Side-chain substitutions in a minibinder against a DUF2383 protein

The target was a DUF2383 domain-containing protein from the Bacteroidota/Chlorobiota group, and the sequence used may be just one domain of it. The site lay on its helices, a surface of mixed hydrophobic, polar and charged side chains.

Target sequence: MNTAQVRCQKNCKNTCSMLNEALRKETASVQFYEEVLDQCNSPEVRNLFVDMIEQRRAEILIIIQKLNEIHARSQSIDGVIQSFH

The starting design, a 94-residue minibinder: NLLSDPSFSSEIKQFIILLKVTAKYLEQLKKQSLSLEEVENTENLIDWLMEDNLKEFSKKDLKKIEEHGLLETFKNFSKRMIKEMREKAEKEEQ

The predicted pose of the binder on its target:
């Protein structure tokens, strides 16, 4: 029994997959900047990368928010379809 | 710093970053007024996001994630955030 599992409809599934891929790309960017920051001694360069990391984290949050919205919409549609039986 | 550990693959390091940002997302949601339905949707999203990302790991990487308690720590945190959101939503519907 897996009826509690989150599902995206076919069109939503492509969007969820694209957003999840965007998450992977953004986390890879954050990883790179954090690695540079770990080895950087210049205060000016460190401040730049700290700002870039925070901007990337904010973008990741936006992607997660959109995934939550799409997820909620998919669950509502499934409920309507089942009610026709 | 866990991201500096050379024994962690790039995929594990990226997963750690995802966990950190997801935790921040939950902290921000906790400050909002969510309905019970929105809390349940959030809980289901977190479960899906974890399942989707964990299935990409090798057995070796899964063992390393387990040994460091990464997933257990995040799951305990997320359960606490979801519980707090649910309790707040229940009070507001009263």
């Amino acid at each position: 029994m897996n009826t509690a599992q989150v599902r995206c409809q076919k069109n939503c599934k492509n969007t969820c997959s694209m957003l999840n891929e965007a998450l992977r790309k953004e986390t890879a960017s954050v990883q790179f900047y954090e690695e540079v920051l770990d080895q950087c001694n210049s205060p000016e360069v460190r401040n730049l990368f700290v700002d870039m990391i925070e901007q990337r984290r904010a973008e990741i949050l936006i992607i997660i928010q959109k995934l939550n919205e799409i997820h909620a919409r998919s669950q509502s549609i499934d409920g309507v379809i089942q009610s026709f039986h | 710093n866990l991201l500096s550990d050379p024994s962690f693959s790039s995929e594990i390091k990226q997963f750690i970053i995802l966990l950190k940002v997801t935790a921040k997302y939950l902290e921000q949601l906790k400050k909002q007024s969510l309905s019970l339905e929105e809390v349940e949707n959030t809980e289901n999203l977190i479960d899906w996001l974890m399942e989707d990302n964990l299935k990409e790991f090798s057995k070796k990487d899964l063992k390393k994630i387990e040994e460091h308690g990464l997933l257990e720590t995040f799951k305990n945190f997320s359960k606490r955030m979801i519980k707090e959101m649910r309790e707040k939503a229940e009070k507001e519907e009263q």

None of these binders was made or tested, so all structures and binding effects are predictions. Each trial altered the parent, meaning the best design so far, and was compared with it. Target residues are labelled as such below, and all others belong to the binder.

Trial 1 changed S to K at position 10, in helix 1, and L to F at position 45, in helix 2. The starting design could not be placed reliably on the target, so the old residues had no contacts to assign. In our calculations, the pair was predicted to strengthen binding greatly. K10 lay against target Q31, and F45 against target I64, L67, N68 and H71. Both larger side chains may have reached more surface, though their contributions could not be separated. This variant became the parent.

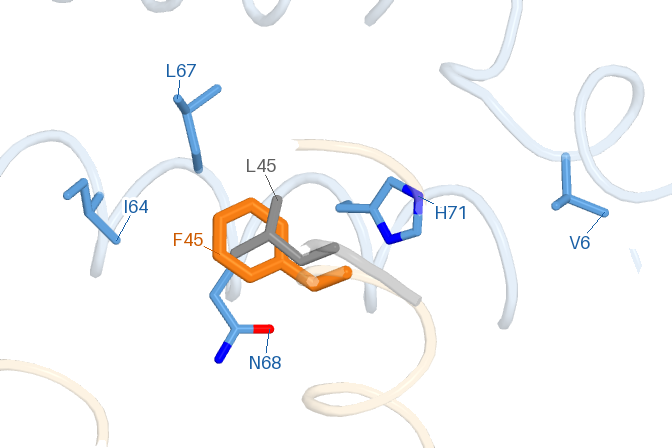
L to F at position 45, with the old side chain gray, the new one orange, and target residues including I64, L67, N68 and H71 blue. Dashes in these pictures mark polar contacts in a single prediction; the text follows the consensus of the predictions, so the two can differ.

Trial 2 changed E to F at position 51, a helix 2 residue with no lasting target contact. The variant was flagged as probably far looser than the parent, and was dropped. It had no dependable bound position. Contacts did not explain this, though trading a charge for a greasy ring outside the interface may have favored competing arrangements.

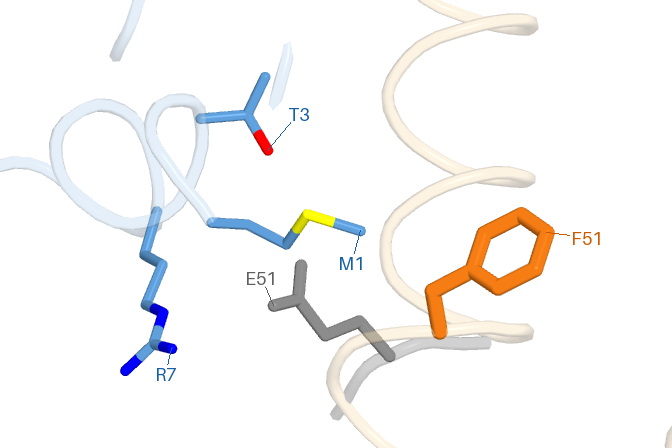
E to F at position 51, laid onto the parent's pose, with target M1, T3 and R7.

Trial 3 combined I to V at position 17 with N to Q at position 41. I17, in helix 1, rested on target T27, V30 and Q31, and N41, in helix 2, on target A72. Carrying both, the binder formed a weaker modelled interaction than the parent, which was retained. Both positions kept their partners and L18 gained target T27, so the contacts showed neither a cause nor which substitution was responsible.

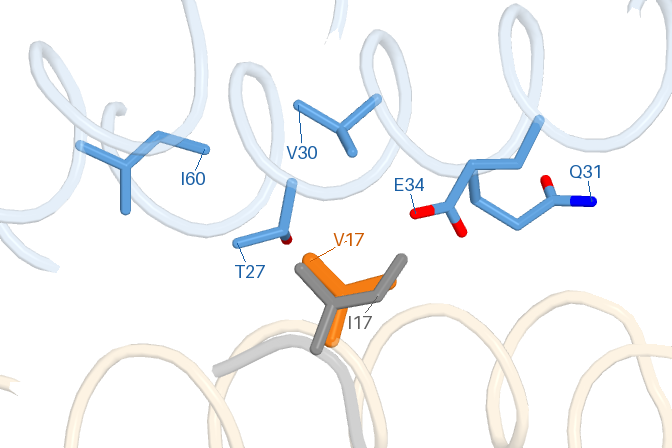
I to V at position 17, with target T27, V30 and Q31.

Trial 4 changed S to K at position 4, a loop residue that only grazed target D38. Afterward, the predicted affinity was about the same. K4 formed a salt bridge with target D38, but such a pair may add little when water competes for both charges. The parent stayed.

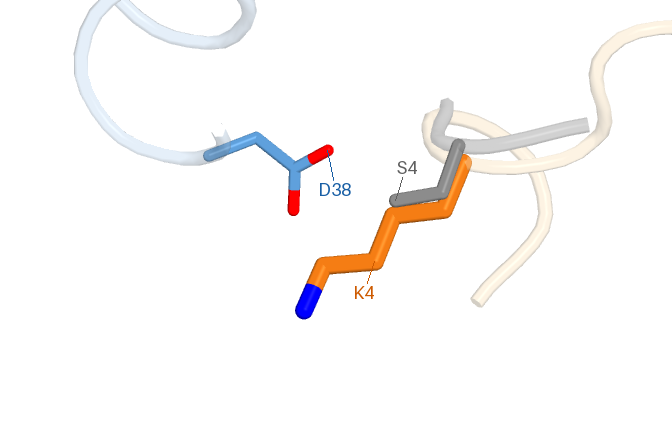
S to K at position 4, with target D38.

Trial 5 changed T to A at position 22, where helix 1 brushed target I64. Following this substitution, computed binding was reduced, and it was set aside. A22 still brushed that residue, but Y25 lost its packing on target L61, and K20 came near the like charge of target R57. The threonine may have helped position its neighbors.

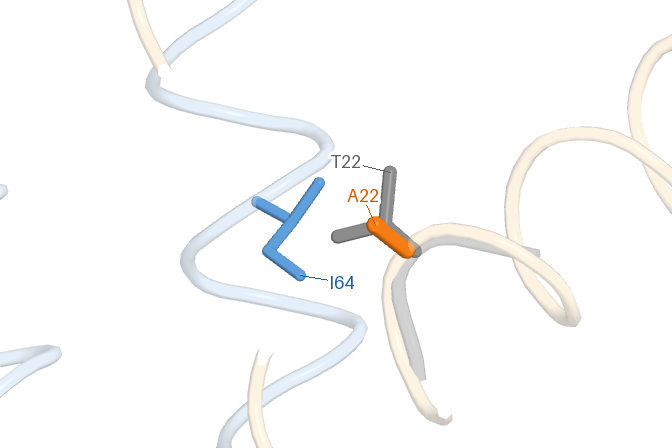
T to A at position 22, with target I64.

Trial 6 paired S to K at position 4 with V to Q at position 21. S4 grazed target D38, while V21, in helix 1, sat against target R57, I60, L61 and I64. The binder was now expected to bind more readily, and both substitutions were carried forward. K4 again bridged to target D38. Q21 packed against target R57 and I60 and hydrogen-bonded to the arginine's backbone, while Y25 lost target L61. Since K4 alone had changed little, the glutamine's hydrogen bond plausibly helped, at least in this parent.

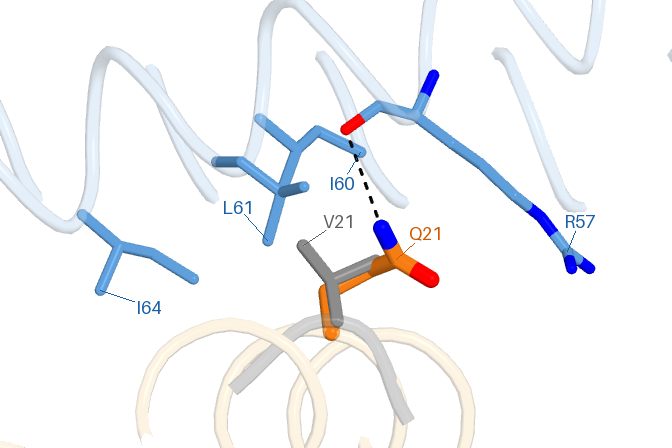
V to Q at position 21, with target R57, I60, L61 and I64.

Trial 7 changed Y to V at position 25. This helix 1 tyrosine lay across target I64 and Q65 and hydrogen-bonded to target N68. The substitution was predicted to weaken binding greatly, and was not kept. The binder could no longer be placed with confidence, probably because valine has neither the ring's reach nor its hydroxyl.

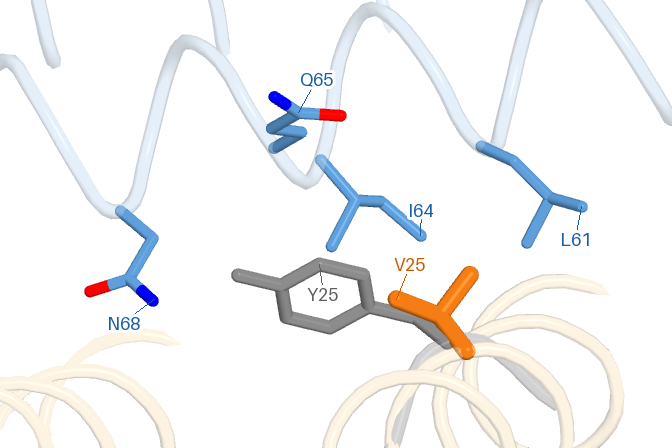
Y to V at position 25, laid onto the parent's pose, with target L61, I64, Q65 and N68.

Trial 8 changed N to H at position 44, where helix 2 skimmed target H71. In the predictions, the variant was probably indistinguishable from the parent, which stayed. Histidine made the same marginal contact, suggesting that this position contributed little.

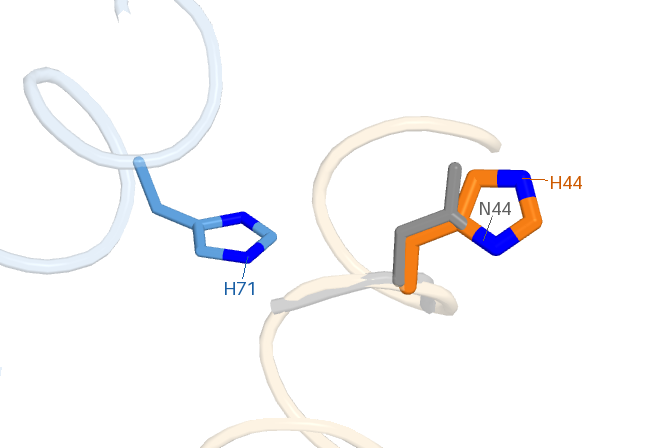
N to H at position 44, with target H71.

Trial 9 combined K to R at position 10 with D to P at position 52. K10 leaned on target Q31, while D52, in helix 2, hydrogen-bonded to target N20 and formed a salt bridge with target R24. With both substitutions, the modelled interaction was far weaker than the parent's, and the pair was discarded. No reliable bound arrangement emerged. Proline, which lacks the backbone hydrogen that a helix uses, was the likelier cause.

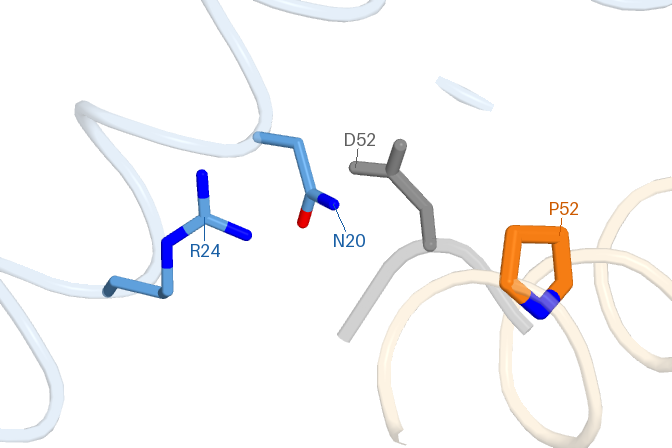
D to P at position 52, laid onto the parent's pose, with target N20 and R24.

Trial 10 changed only K to R at position 10, where the lysine touched target Q31. Afterward, the computed affinity was about the same, and the parent was kept. R10 held that contact and added a salt bridge to target E35, to no evident benefit. Arginine being tolerated pointed to proline as the problem in trial 9.

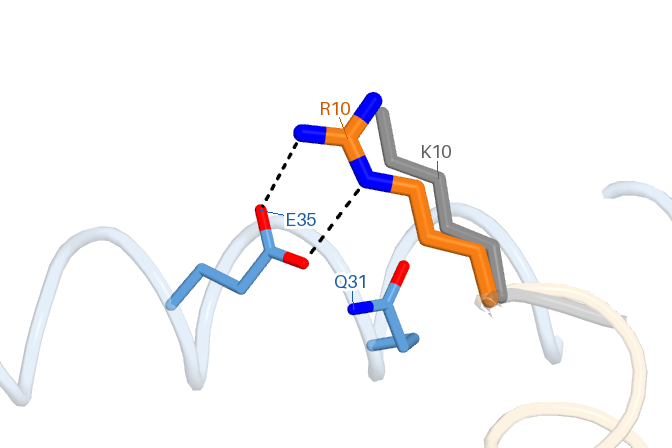
K to R at position 10, with target Q31 and E35.

Trial 11 changed K to E at position 20, a helix 1 residue without a consistent target partner. Following this charge reversal, predicted binding was enhanced. E20 formed a salt bridge with target R57, and Q21 gained another hydrogen bond to that arginine. L3 also settled against target E34, and K4 against target D38. A possible repulsion had apparently become an attraction, and this variant became the parent.

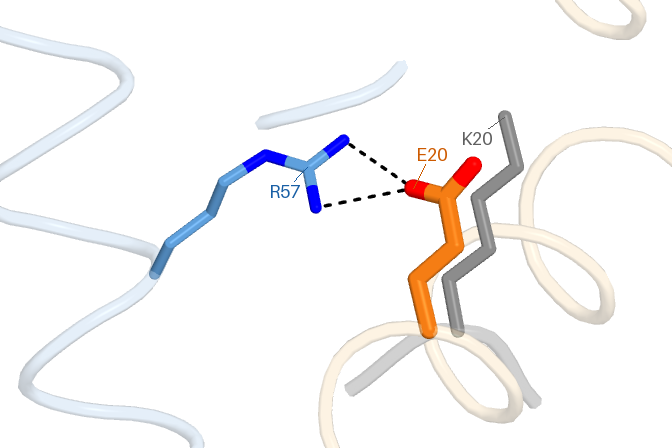
K to E at position 20, with target R57.

Trial 12 changed Q to F at position 21. The glutamine hydrogen-bonded to target R57 and packed against it and target I60. The binder was now expected to bind less readily, so Q21 stayed. F21 touched target R57, I60 and L61 but made no hydrogen bonds. Contacts shifted elsewhere too: Q14 and Y25 gained hydrogen bonds, while L3 and K4 lost their packing. The ring may have been bulky enough to nudge the helix.

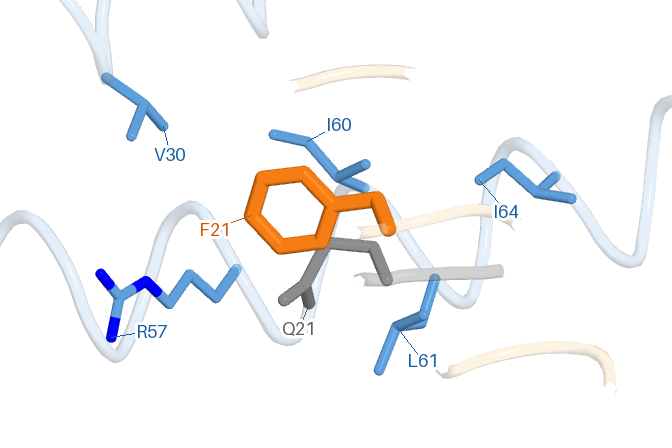
Q to F at position 21, with target R57, I60, L61 and I64.

Trial 13 changed L to V at position 49, where helix 2 lightly touched target N20 and L23. Our calculations predicted weaker binding, and the leucine was retained. V49 had no persistent target contact. Valine is shorter and less suited to helices, and either property could have mattered.

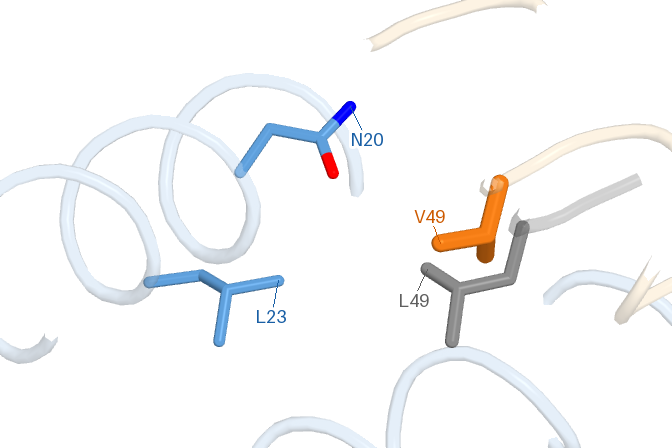
L to V at position 49, with target N20 and L23.

Trial 14 combined I to V at position 17 with D to N at position 52. I17 rested on target T27, V30 and Q31, and D52 bonded to target N20 and R24. Predicted binding was probably no different from that of the parent, which stayed. V17 lost target Q31, and N52 traded the aspartate's contacts for a backbone hydrogen bond with target R24. Unless the two effects cancelled, the charge at 52 was dispensable. The result also cast some suspicion on Q41 in trial 3.

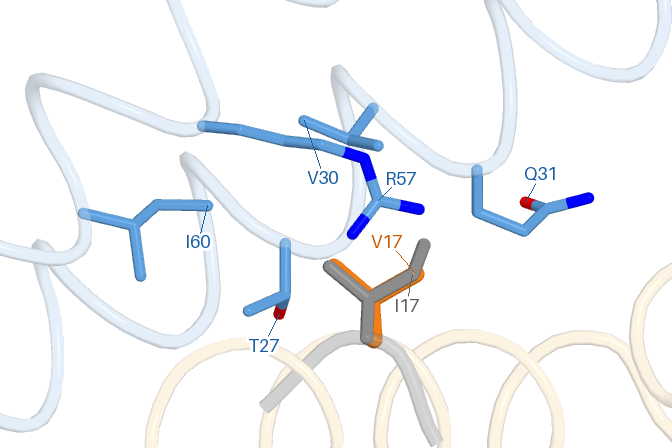
I to V at position 17, with target T27, V30, Q31, R57 and I60.

Trial 15 changed Q to V at position 21, restoring the starting residue where glutamine bonded to target R57 and touched target I60. Carrying valine, the binder formed a modelled interaction that roughly matched the parent's, and Q21 was kept. V21 packed against target R57, I60, L61 and I64, while Y25 and Q28 gained target L61. With E20 now engaging the arginine, wider packing may have been worth as much as the hydrogen bonds.

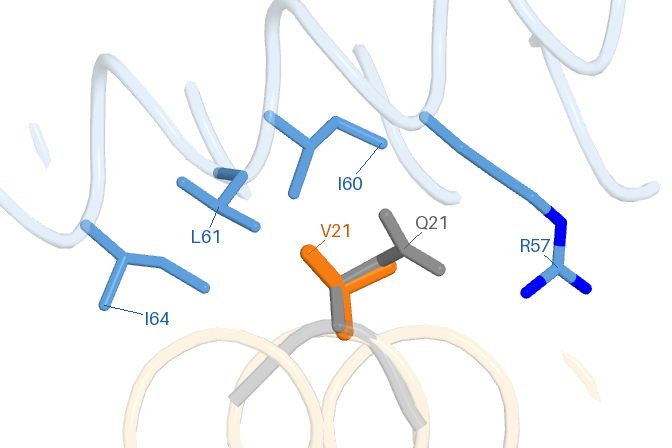
Q to V at position 21, with target R57, I60, L61 and I64.

Trial 16 paired L to N at position 18 with W to F at position 48. L18, in helix 1, touched target L23, and W48, in helix 2, spanned target N20, L67 and H71. After these substitutions, the predicted affinity was lower, and neither was kept. N18 hydrogen-bonded to target T27, and F48 reached only target H71. Lost hydrophobic packing at either position could have been responsible.

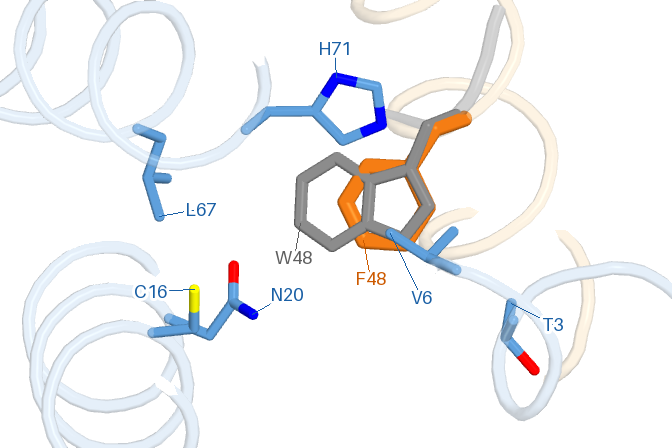
W to F at position 48, with target C16, N20, L67 and H71.

Trial 17 changed F to M at position 45, where the ring covered target I64, L67, N68 and H71. Following this substitution, computed binding was enhanced, giving a new parent. M45 let go of target I64 but kept the other three. Y25 gained a hydrogen bond to target Q65, N53 gained one to target N20, and L49 met target L67. Flexible methionine may have let both helices seat more closely.

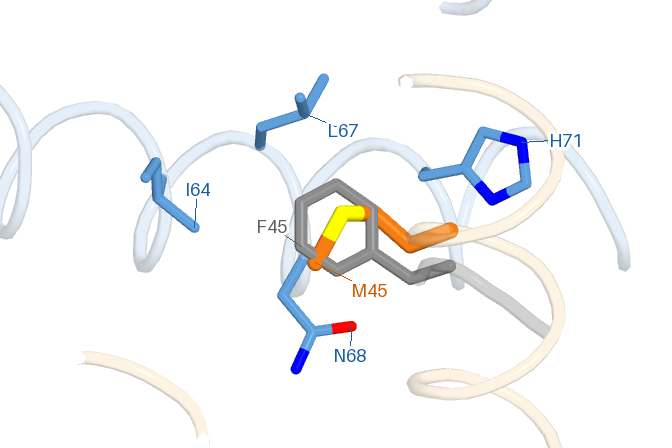
F to M at position 45, with target I64, L67, N68 and H71.

Trial 18 changed L to Y at position 49, where leucine now rested on target L67. The binder was expected to bind less readily, so the parent stayed. Y49 kept that contact, L18 gained target T27, and N53 hydrogen-bonded to target R24. These contacts did not explain the loss, though the ring may have fitted less comfortably.

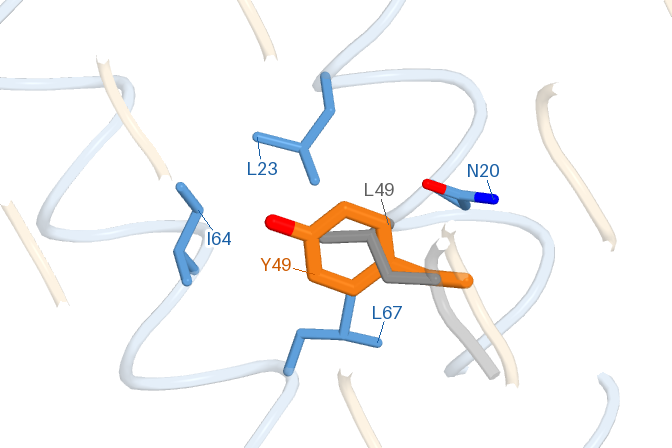
L to Y at position 49, with target N20, L23, I64 and L67.

The best design overall came from trial 17, with a confidently modelled interface and far better predicted binding than the start. Its net substitutions were S to K at positions 4 and 10, K to E at position 20, V to Q at position 21, and L to M at position 45.

Final sequence: NLLKDPSFSKEIKQFIILLEQTAKYLEQLKKQSLSLEEVENTENMIDWLMEDNLKEFSKKDLKKIEEHGLLETFKNFSKRMIKEMREKAEKEEQ

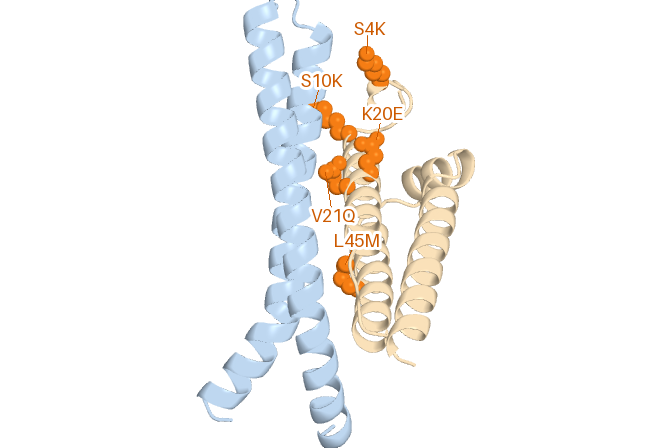
The whole final complex, with the target pale blue, the binder pale orange, and side chains that differ from the start as orange spheres.

Against this target, the predictions favored two helices that combined hydrophobic packing with a few well-placed polar groups. On helix 1, they favored an acidic residue at 20 facing target R57, glutamine or valine at 21 once that acid was present, and tyrosine at 25 reaching target I64, Q65 and N68. Q14, I17 and L18 covered the surface from target L23 to Q31, and either lysine or arginine served at 10.

On helix 2, they favored methionine over phenylalanine at 45 and a medium-sized leucine at 49, which joined W48 around target L67. D52, N53 and E56 supplied polar partners for target N20 and R24, although asparagine appeared acceptable at 52.

The predictions most strongly disfavored valine at 25, phenylalanine at 51 and, by inference, proline at 52. They also went against aromatic rings at 21 and 49, smaller side chains at 22 and 49, and giving up L18 and W48 together. Added salt bridges to target E35 or D38 did little alone, whereas reversing the charge beside target R57 improved predicted binding.